Client: The target is the YlxR domain-containing protein from Brevibacterium: MVSSNSAPERMCIGCRARAPQNDLLRLVLQTEPLRIAVDEDRALPGRGAWIHPQADCLEKAVKKSAFAAAFKQRIPRSAYEDHGKWLQKMDNK

The starting nanobody, numbered sequentially like the target, is: QVQLQESGGGVVGPGGSLRLACAFSGRGFSKMNMAWFRQTPGEERDFVAAINSDGSKTSYGDFVEGRFTITRDNAKNTVNLQMNFLKPEDTADYYCAAFLSSFEGKLIVYWGQGTQVTVSS

Computed backbone of the complex, before any changes:
């Protein structure tokens, strides 16, 4: 008999679908400077948000101000845009 | 679980060459944009080079001045940085990164552990 594990499910802040947390990235808000960081080891303290590792979900989160809602404060574009012209040259995928 | 592992760092004299490699283990390499960053102690990471998911577009930091070339091999899940005409100012830890890019936002999602490059006379 195959034993099933009930992995915690989280809601992706981009598409709003629920998924096992192992399918999602955990995001935390760092301060000084204010920055969205991926918590790869799920070890960083603080409020977490969850997102699929997909460009579509990132785009939805940005367009709907999902970071501000998740972290309960204003989130400047510099916190997730990672600034600089190298990012703009890569906008097309 | 995705992991990035850099290799190919070392010590070279000025004007020398090194070829860095980044091995991506896990799913989704062909959908990831990839980049190299570098860092000296006490400083923030500095952009070196980026390549989009199908390899059709590349970008370089201004200090590169045509000396470095980023490439990727989606069949082998690797990214390389060919570094030529190295200067002492290129001495740093070099990090591979994977990032997602959309029209409105970008997010670095995975970082490698770094490989040291030292250029000394």
């Amino acid at each position: 008999m195959v034993s099933s594990n009930s992995a915690p499910e989280r809601m992706c802040i981009g598409c709003r679908a629920r998924a096992p947390q192992n399918d999602l990235l955990r995001l935390v808000l760092q301060t000084e400077p204010l920055r969205i960081a991926v918590d790869e080891d799920r070890a960083l303290p603080g409020r977490g948000a969850w997102i699929h590792p997909q460009a579509d979900c990132l785009e939805k989160a940005v367009k709907k101000s999902a970071f501000a809602a998740a972290f309960k404060q204003r989130i400047p574009r510099s916190a997730y845009e990672d600034h600089g012209k190298w990012l703009q040259k890569m906008d097309n995928k | 679980q995705v992991q990035l592992q850099e290799s190919g760092g070392g010590v070279v004299g000025p004007g020398g060459s090194l070829r860095l490699a980044c091995a991506f283990s896990g799913r989704g390499f062909s959908k990831m944009n990839m980049a190299w960053f570098r860092q000296t102690p006490g400083e923030e990471r500095d952009f070196v080079a980026a390549i989009n998911s199908d390899g059709s577009k590349t970008s370089y930091g201004d200090f590169v001045e045509g000396r470095f070339t980023i490439t990727r091999d989606n069949a082998k899940n690797t990214v390389n940085l060919q570094m030529n005409f190295l200067k002492p100012e290129d001495t740093a830890d070099y990090y591979c990164a994977a990032f997602l890019s959309s029209f409105e936002g970008k997010l670095i999602v995975y970082w490698g552990q770094g490989t040291q490059v030292t250029v000394s006379s």

Consultant: All the structures and binding outcomes here are computed predictions, not measurements.

Client: The first mutant has L100R, S101A and F103L. In CDR3, L100 rests against target P53 and Q54, while S101 and F103 only graze the target. Briefly, what happens to binding?

Consultant: Predicted binding is impaired, so the starting design remains the baseline. No reliable pose emerges. Putting a long, charged arginine in place of a packing leucine may be the problem, but the three mutations cannot be separated.

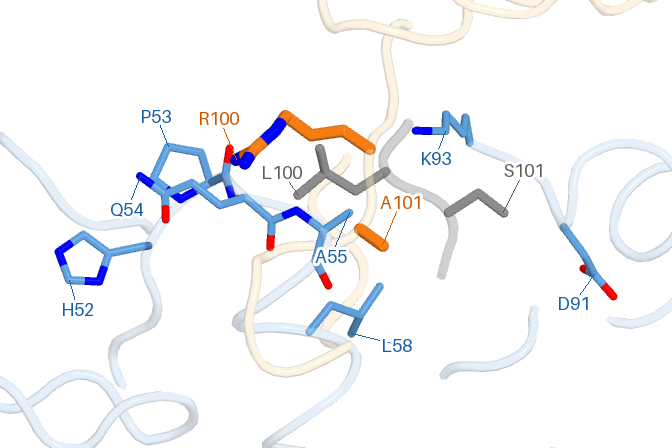
L100R and S101A laid onto the baseline pose near target P53, Q54 and A55, with old side chains gray, new ones orange and target residues blue. Dashes in these pictures mark polar contacts in a single prediction; the description keeps to bonds found in a majority of the models.

Client: Next are S59G and L107V. Binder S59 brushes target K89 and M90, and L107 lies against target V38 and L58. Where does this mutant stand?

Consultant: Behind the baseline in predicted binding, and it cannot be placed with confidence. Valine is shorter and branches next to the backbone, so it may fit that hydrophobic patch poorly, though S59G could also contribute.

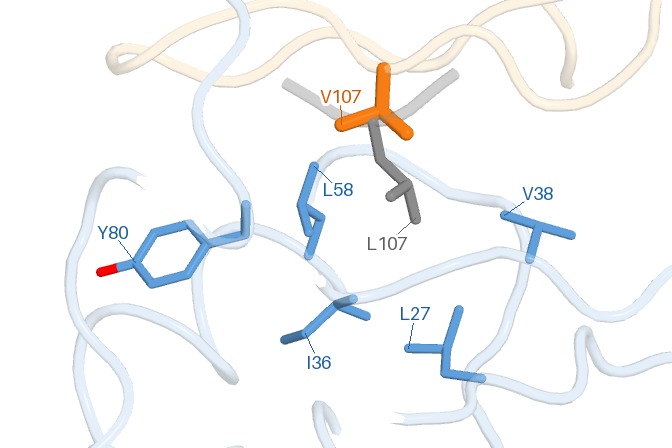
L107V beside target L27, I36, V38, L58 and Y80.

Client: I need a binder at least as good as the baseline. Does L100W alone, replacing the leucine on target P53 and Q54, clear that bar?

Consultant: No, it is predicted to fall short, with no dependable pose. This isolates position 100, where tryptophan is probably too bulky for the space leucine occupies.

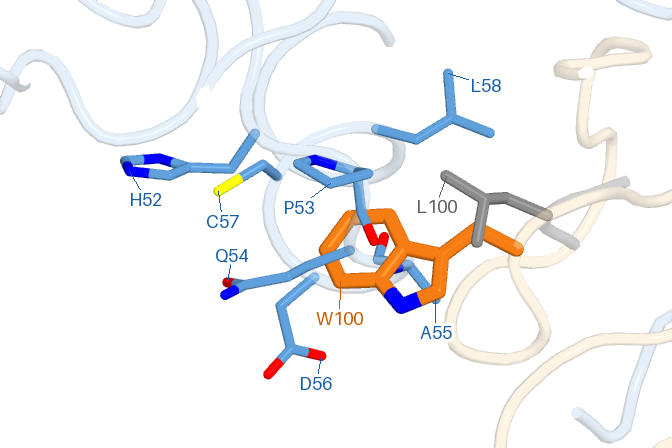
L100W laid onto the baseline pose near target P53, Q54 and L58.

Client: N33 in CDR1 has no steady target contact, and G105 in CDR3 skims target L58, V62 and Y80. What do N33G and G105A do to binding?

Consultant: They improve predicted binding, and both enter the baseline. G33 still has no steady contact, while A105 settles against target L58 and Y80. Its methyl group plausibly fills a small hydrophobic gap and steadies the loop, although N33G may share the credit.

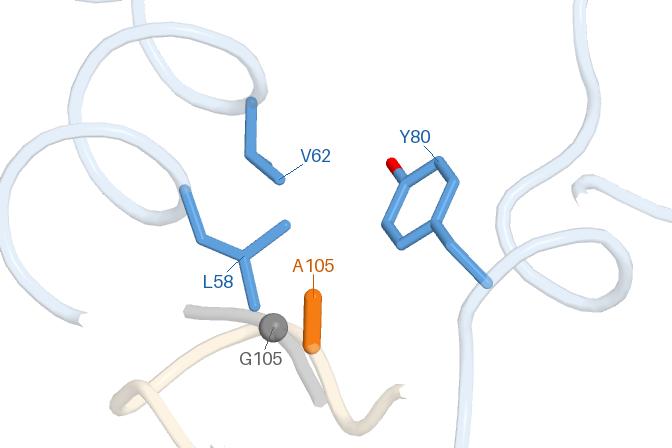
G105A beside target L58, V62 and Y80.

Client: Now K57Y and A105E. K57 in CDR2 leans on target M90, and A105 on target L58 and Y80. Where does that put the mutant?

Consultant: Far behind the baseline in the predictions, with no trustworthy pose. Burying a glutamate's charge against leucine and tyrosine is a likely cost, but K57Y's part is unknown.

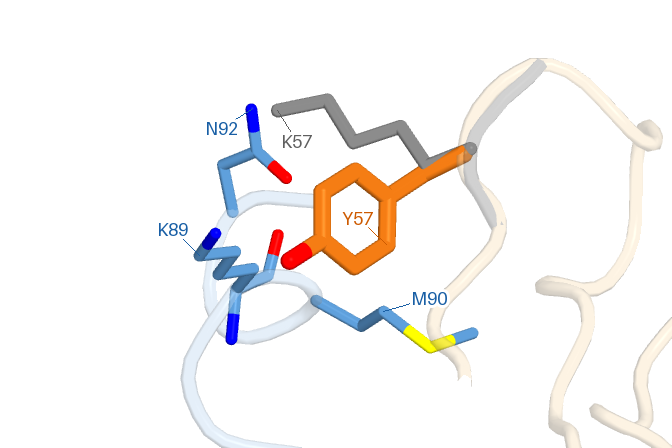
K57Y laid onto the baseline pose near target K89, M90 and N92.

Client: G28 in CDR1 makes no lasting contact with the target. Is G28F at least as good as the baseline?

Consultant: Yes, it is predicted to surpass it, and becomes the new baseline. F28 covers target D23, L25 and P53. Binder R27 also gains a hydrogen bond to the backbone of target N22, and binder L100 reaches target L58. The ring probably helps by burying surface that glycine leaves open.

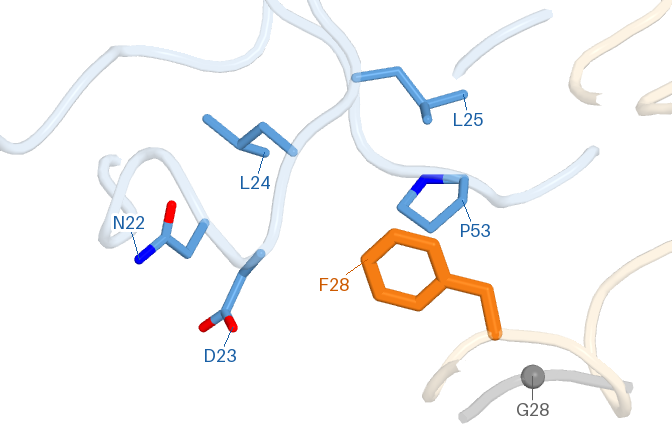
G28F beside target N22, D23, L25 and P53.

Client: Binder E104 forms a salt bridge with target R77 and touches target V62. It also has a backbone hydrogen bond to target E59, whose like charge is close. Briefly, E104L and binding?

Consultant: Essentially no predicted effect, so the baseline keeps E104. Leucine retains the backbone bond and lies against target E59, V62 and K63. Added packing and relief from repulsion may offset the lost salt bridge.

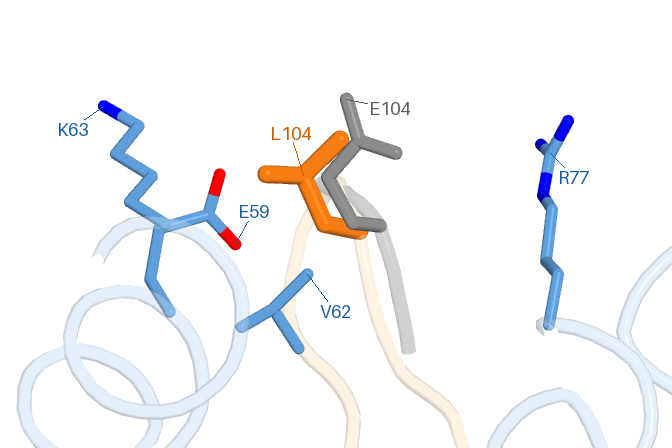
E104L beside target E59, V62, K63 and R77.

Client: Binder G33 has no steady partner, and F103 makes backbone hydrogen bonds to target E59 and D91. Where does a mutant with G33L and F103P stand?

Consultant: Ahead in predicted binding, so both are carried forward. L33 reaches target L87 and M90, while P103 trades those hydrogen bonds for packing against the same two residues. Leucine may add hydrophobic burial and proline may stiffen CDR3, but neither is tested alone.

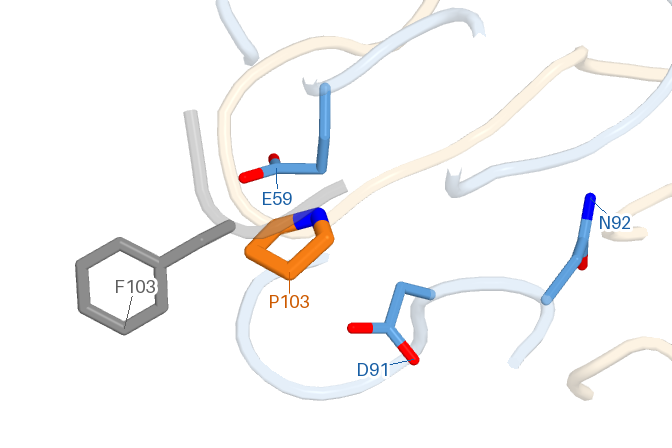
F103P beside target E59, D91 and N92.

Client: Binder A105 sits against target L58 and Y80. Does A105I match the baseline or better?

Consultant: No, its computed binding falls short. Isoleucine adds target V62 and F67 to those contacts, but binder L107 loses target L58, and binder I108 loses its backbone hydrogen bond with target V38. The larger side chain seems to push the neighbouring loop out of place.

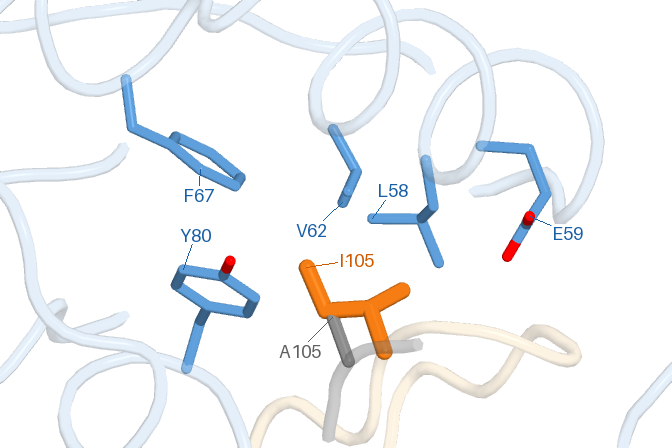
A105I beside target L58, V62, F67 and Y80.

Client: Consider M32L, S59G and Y110I. Binder M32 has no steady contact, S59 now rests on target M90, and Y110 lies against target E40 and D41, hydrogen bonding to the latter. What is the effect on binding?

Consultant: A predicted improvement, and all three join the baseline. L32 and I110 make no steady contact, and G59 only grazes target K89 and M90. Elsewhere, framework V2 takes up target E40 and D41, and framework F47 reaches target K89. Smaller side chains may let the framework approach, but the mutated residues' own contacts do not explain the gain.

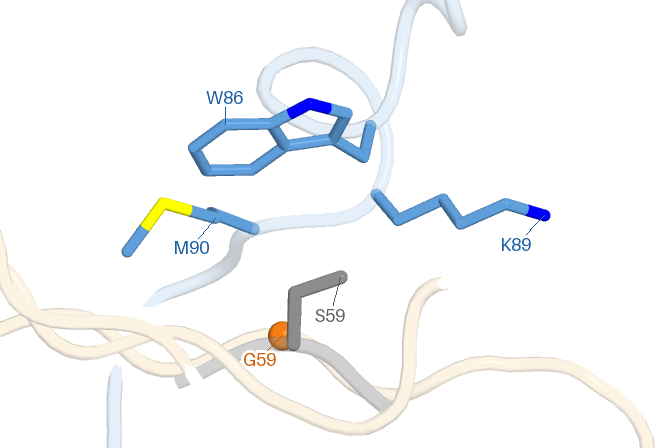
S59G beside target W86, K89 and M90.

Client: With G59 lightly touching target K89 and M90, and A105 on target L58 and Y80, where do G59M and A105W leave the binder?

Consultant: Far behind the baseline, as modelled. M59 presses against target K89 and M90, and W105 adds target V62 and R77. However, binder S56 loses its backbone hydrogen bond with target K93, and binder K57 loses target M90. Bulk at either site probably disturbs the surrounding fit.

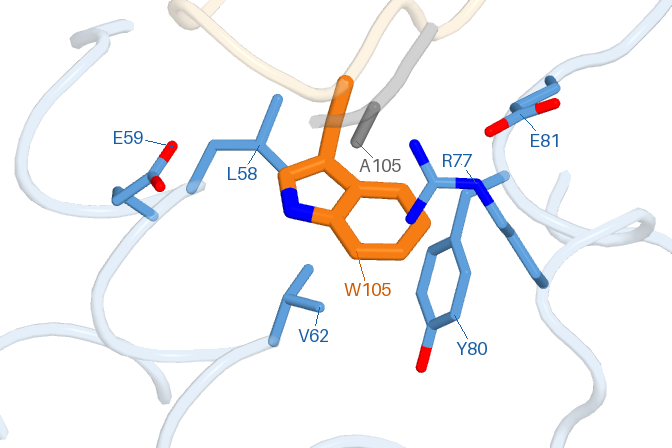
A105W beside target L58, V62, R77 and Y80.

Client: Binder F28 covers target D23, L25 and P53, T58 pairs its backbone with target D91, and L107 nestles among target L27, I36, L58 and Y80. Does a mutant with F28L, T58P and L107I clear the bar?

Consultant: No, it is expected to bind less well than the baseline. L28 loses target D23, and I107 touches only target I36 and A37. P58 loses the backbone pairing, as does nearby S56 with target K93, plausibly because proline lacks an amide hydrogen and restricts the backbone. Any of the three could be responsible.

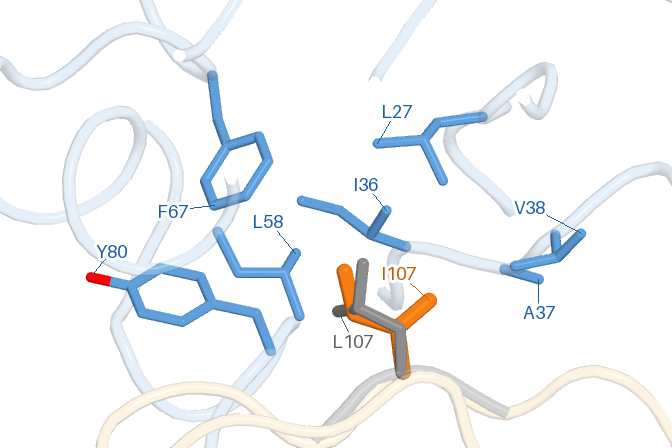
L107I among target L27, I36, A37, L58 and Y80.

Client: What about G59R, L107I and V109I? Binder G59 skims target K89 and M90, L107 occupies that same hydrophobic patch, and V109 touches target V38.

Consultant: They impair predicted binding. R59 meets target K89, and I109 keeps target V38. I107 touches target I36, A37 and Y80 but again misses L27 and L58. That suggests leucine's shape matters, although arginine beside a target lysine could also be costly.

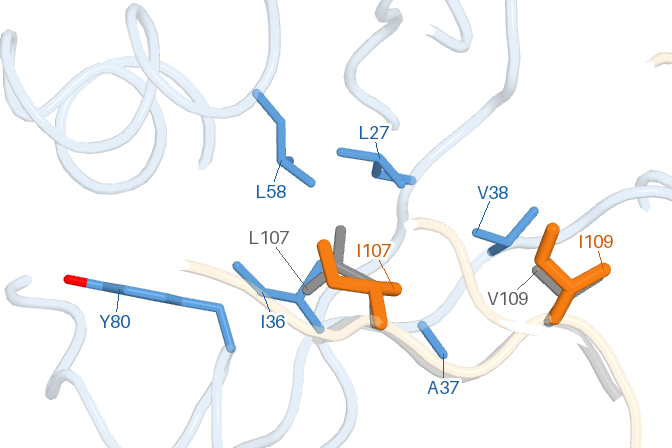
L107I and V109I near target I36, A37, V38 and Y80.

Client: Binder F99 now makes only glancing contact with target W86. Where does F99R stand against the baseline?

Consultant: Far behind in predicted binding. R99 lies against target W86 and L87, while binder R27 loses its salt bridge to target E40 and hydrogen bond to target L24, and binder V2 loses its hydrogen bond to target D41. A charge probably suits these hydrophobic surroundings poorly and may shift the whole binder.

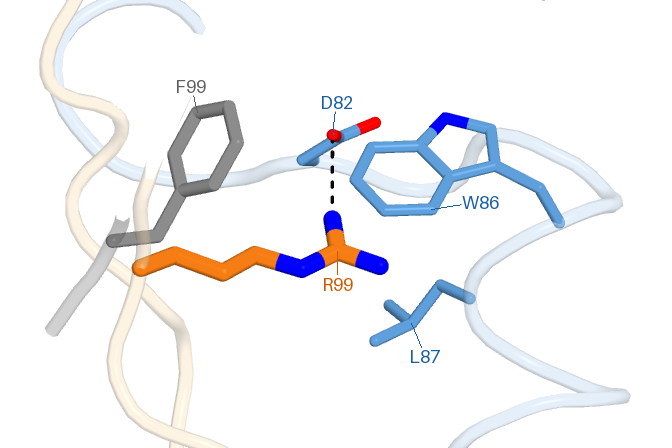
F99R beside target D82, W86 and L87.

Client: Binder F28 and L100 both touch target L25 and P53, and reach target D23 and L58 respectively. Is F28L with L100P at least as good as the baseline?

Consultant: No, it is predicted to fall far short, and there is no reliable pose to inspect. Proline may distort CDR3 while both mutations thin the packing on one shared patch.

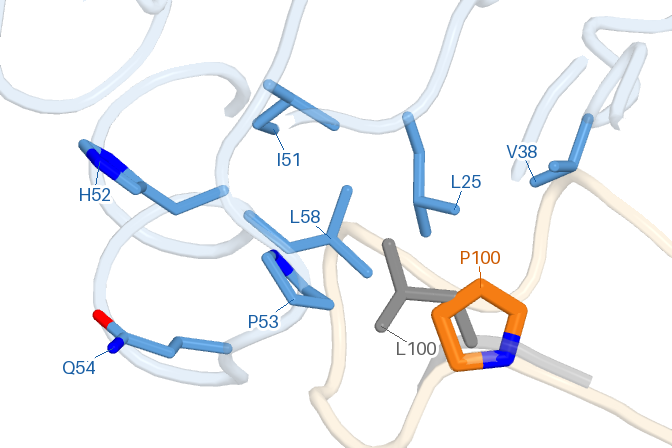
L100P laid onto the baseline pose near target L25, P53 and L58.

Client: Take F28V, S56I and P103Y. Binder F28 covers target D23, L25 and P53, S56 pairs its backbone with target K93, and P103 rests on target E59. Briefly, how does binding change?

Consultant: It is predicted to weaken. V28 loses target D23, I56 keeps the backbone pairing, and Y103 makes a backbone hydrogen bond to target E59. Less coverage at 28 or a looser CDR3 could explain it.

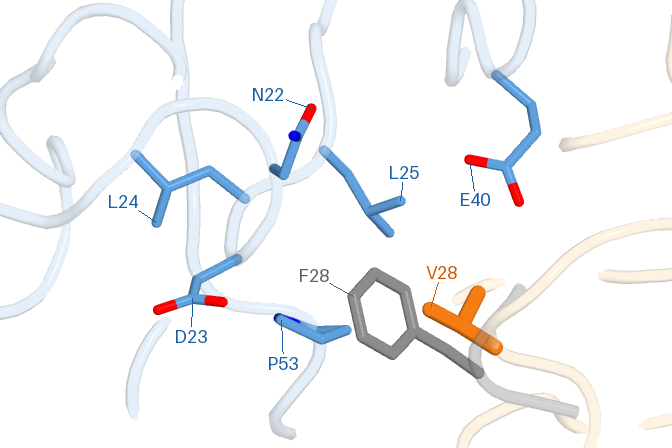
F28V beside target D23, L25 and P53.

Client: Which design is best overall?

Consultant: The one carrying G28F, M32L, N33L, S59G, F103P, G105A and Y110I. It is predicted to bind far better than the start, with a confidently modelled interface.

Its sequence is: QVQLQESGGGVVGPGGSLRLACAFSGRFFSKLLMAWFRQTPGEERDFVAAINSDGSKTGYGDFVEGRFTITRDNAKNTVNLQMNFLKPEDTADYYCAAFLSSPEAKLIVIWGQGTQVTVSS

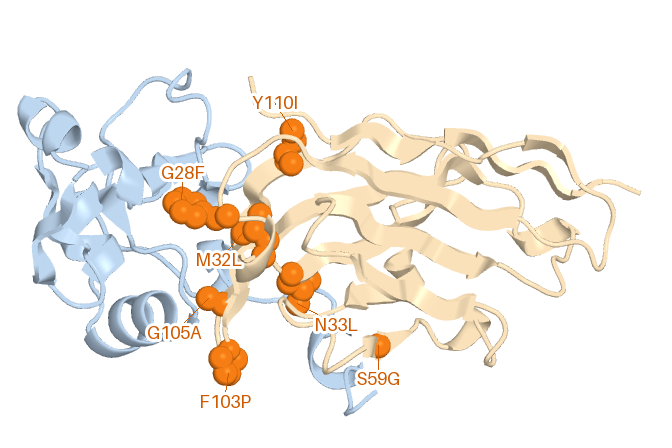
The whole final complex, with the target pale blue, the binder pale orange and side chains that differ from the start as orange spheres.

Client: What does this target want from a binder?

Consultant: The predictions favor hydrophobic side chains of closely matched size. Binder F28 and L100 cover the patch around target L25 and P53, while a small A105 and a leucine at 107 share target L58 and Y80. Around target W86 and M90, they favor keeping binder L33, F37, F47 and F99.

Backbone hydrogen bonds tie binder S56, T58 and I108 to target K93, D91 and V38, and salt bridges link binder R27, D62 and K106 to target E40, K89 and D82. Binder position 104 accepts glutamate or leucine, while P103 and G59 are supported only in combination with other mutations.

The predictions argue most directly against arginine at 99, tryptophan at 100 and isoleucine at 105. Combined mutants also caution against charge or greater bulk at 105, smaller residues at 28, valine or isoleucine at 107, and proline at 58 or 100. They favor filling open space, provided the neighbouring packing and backbone pairing survive.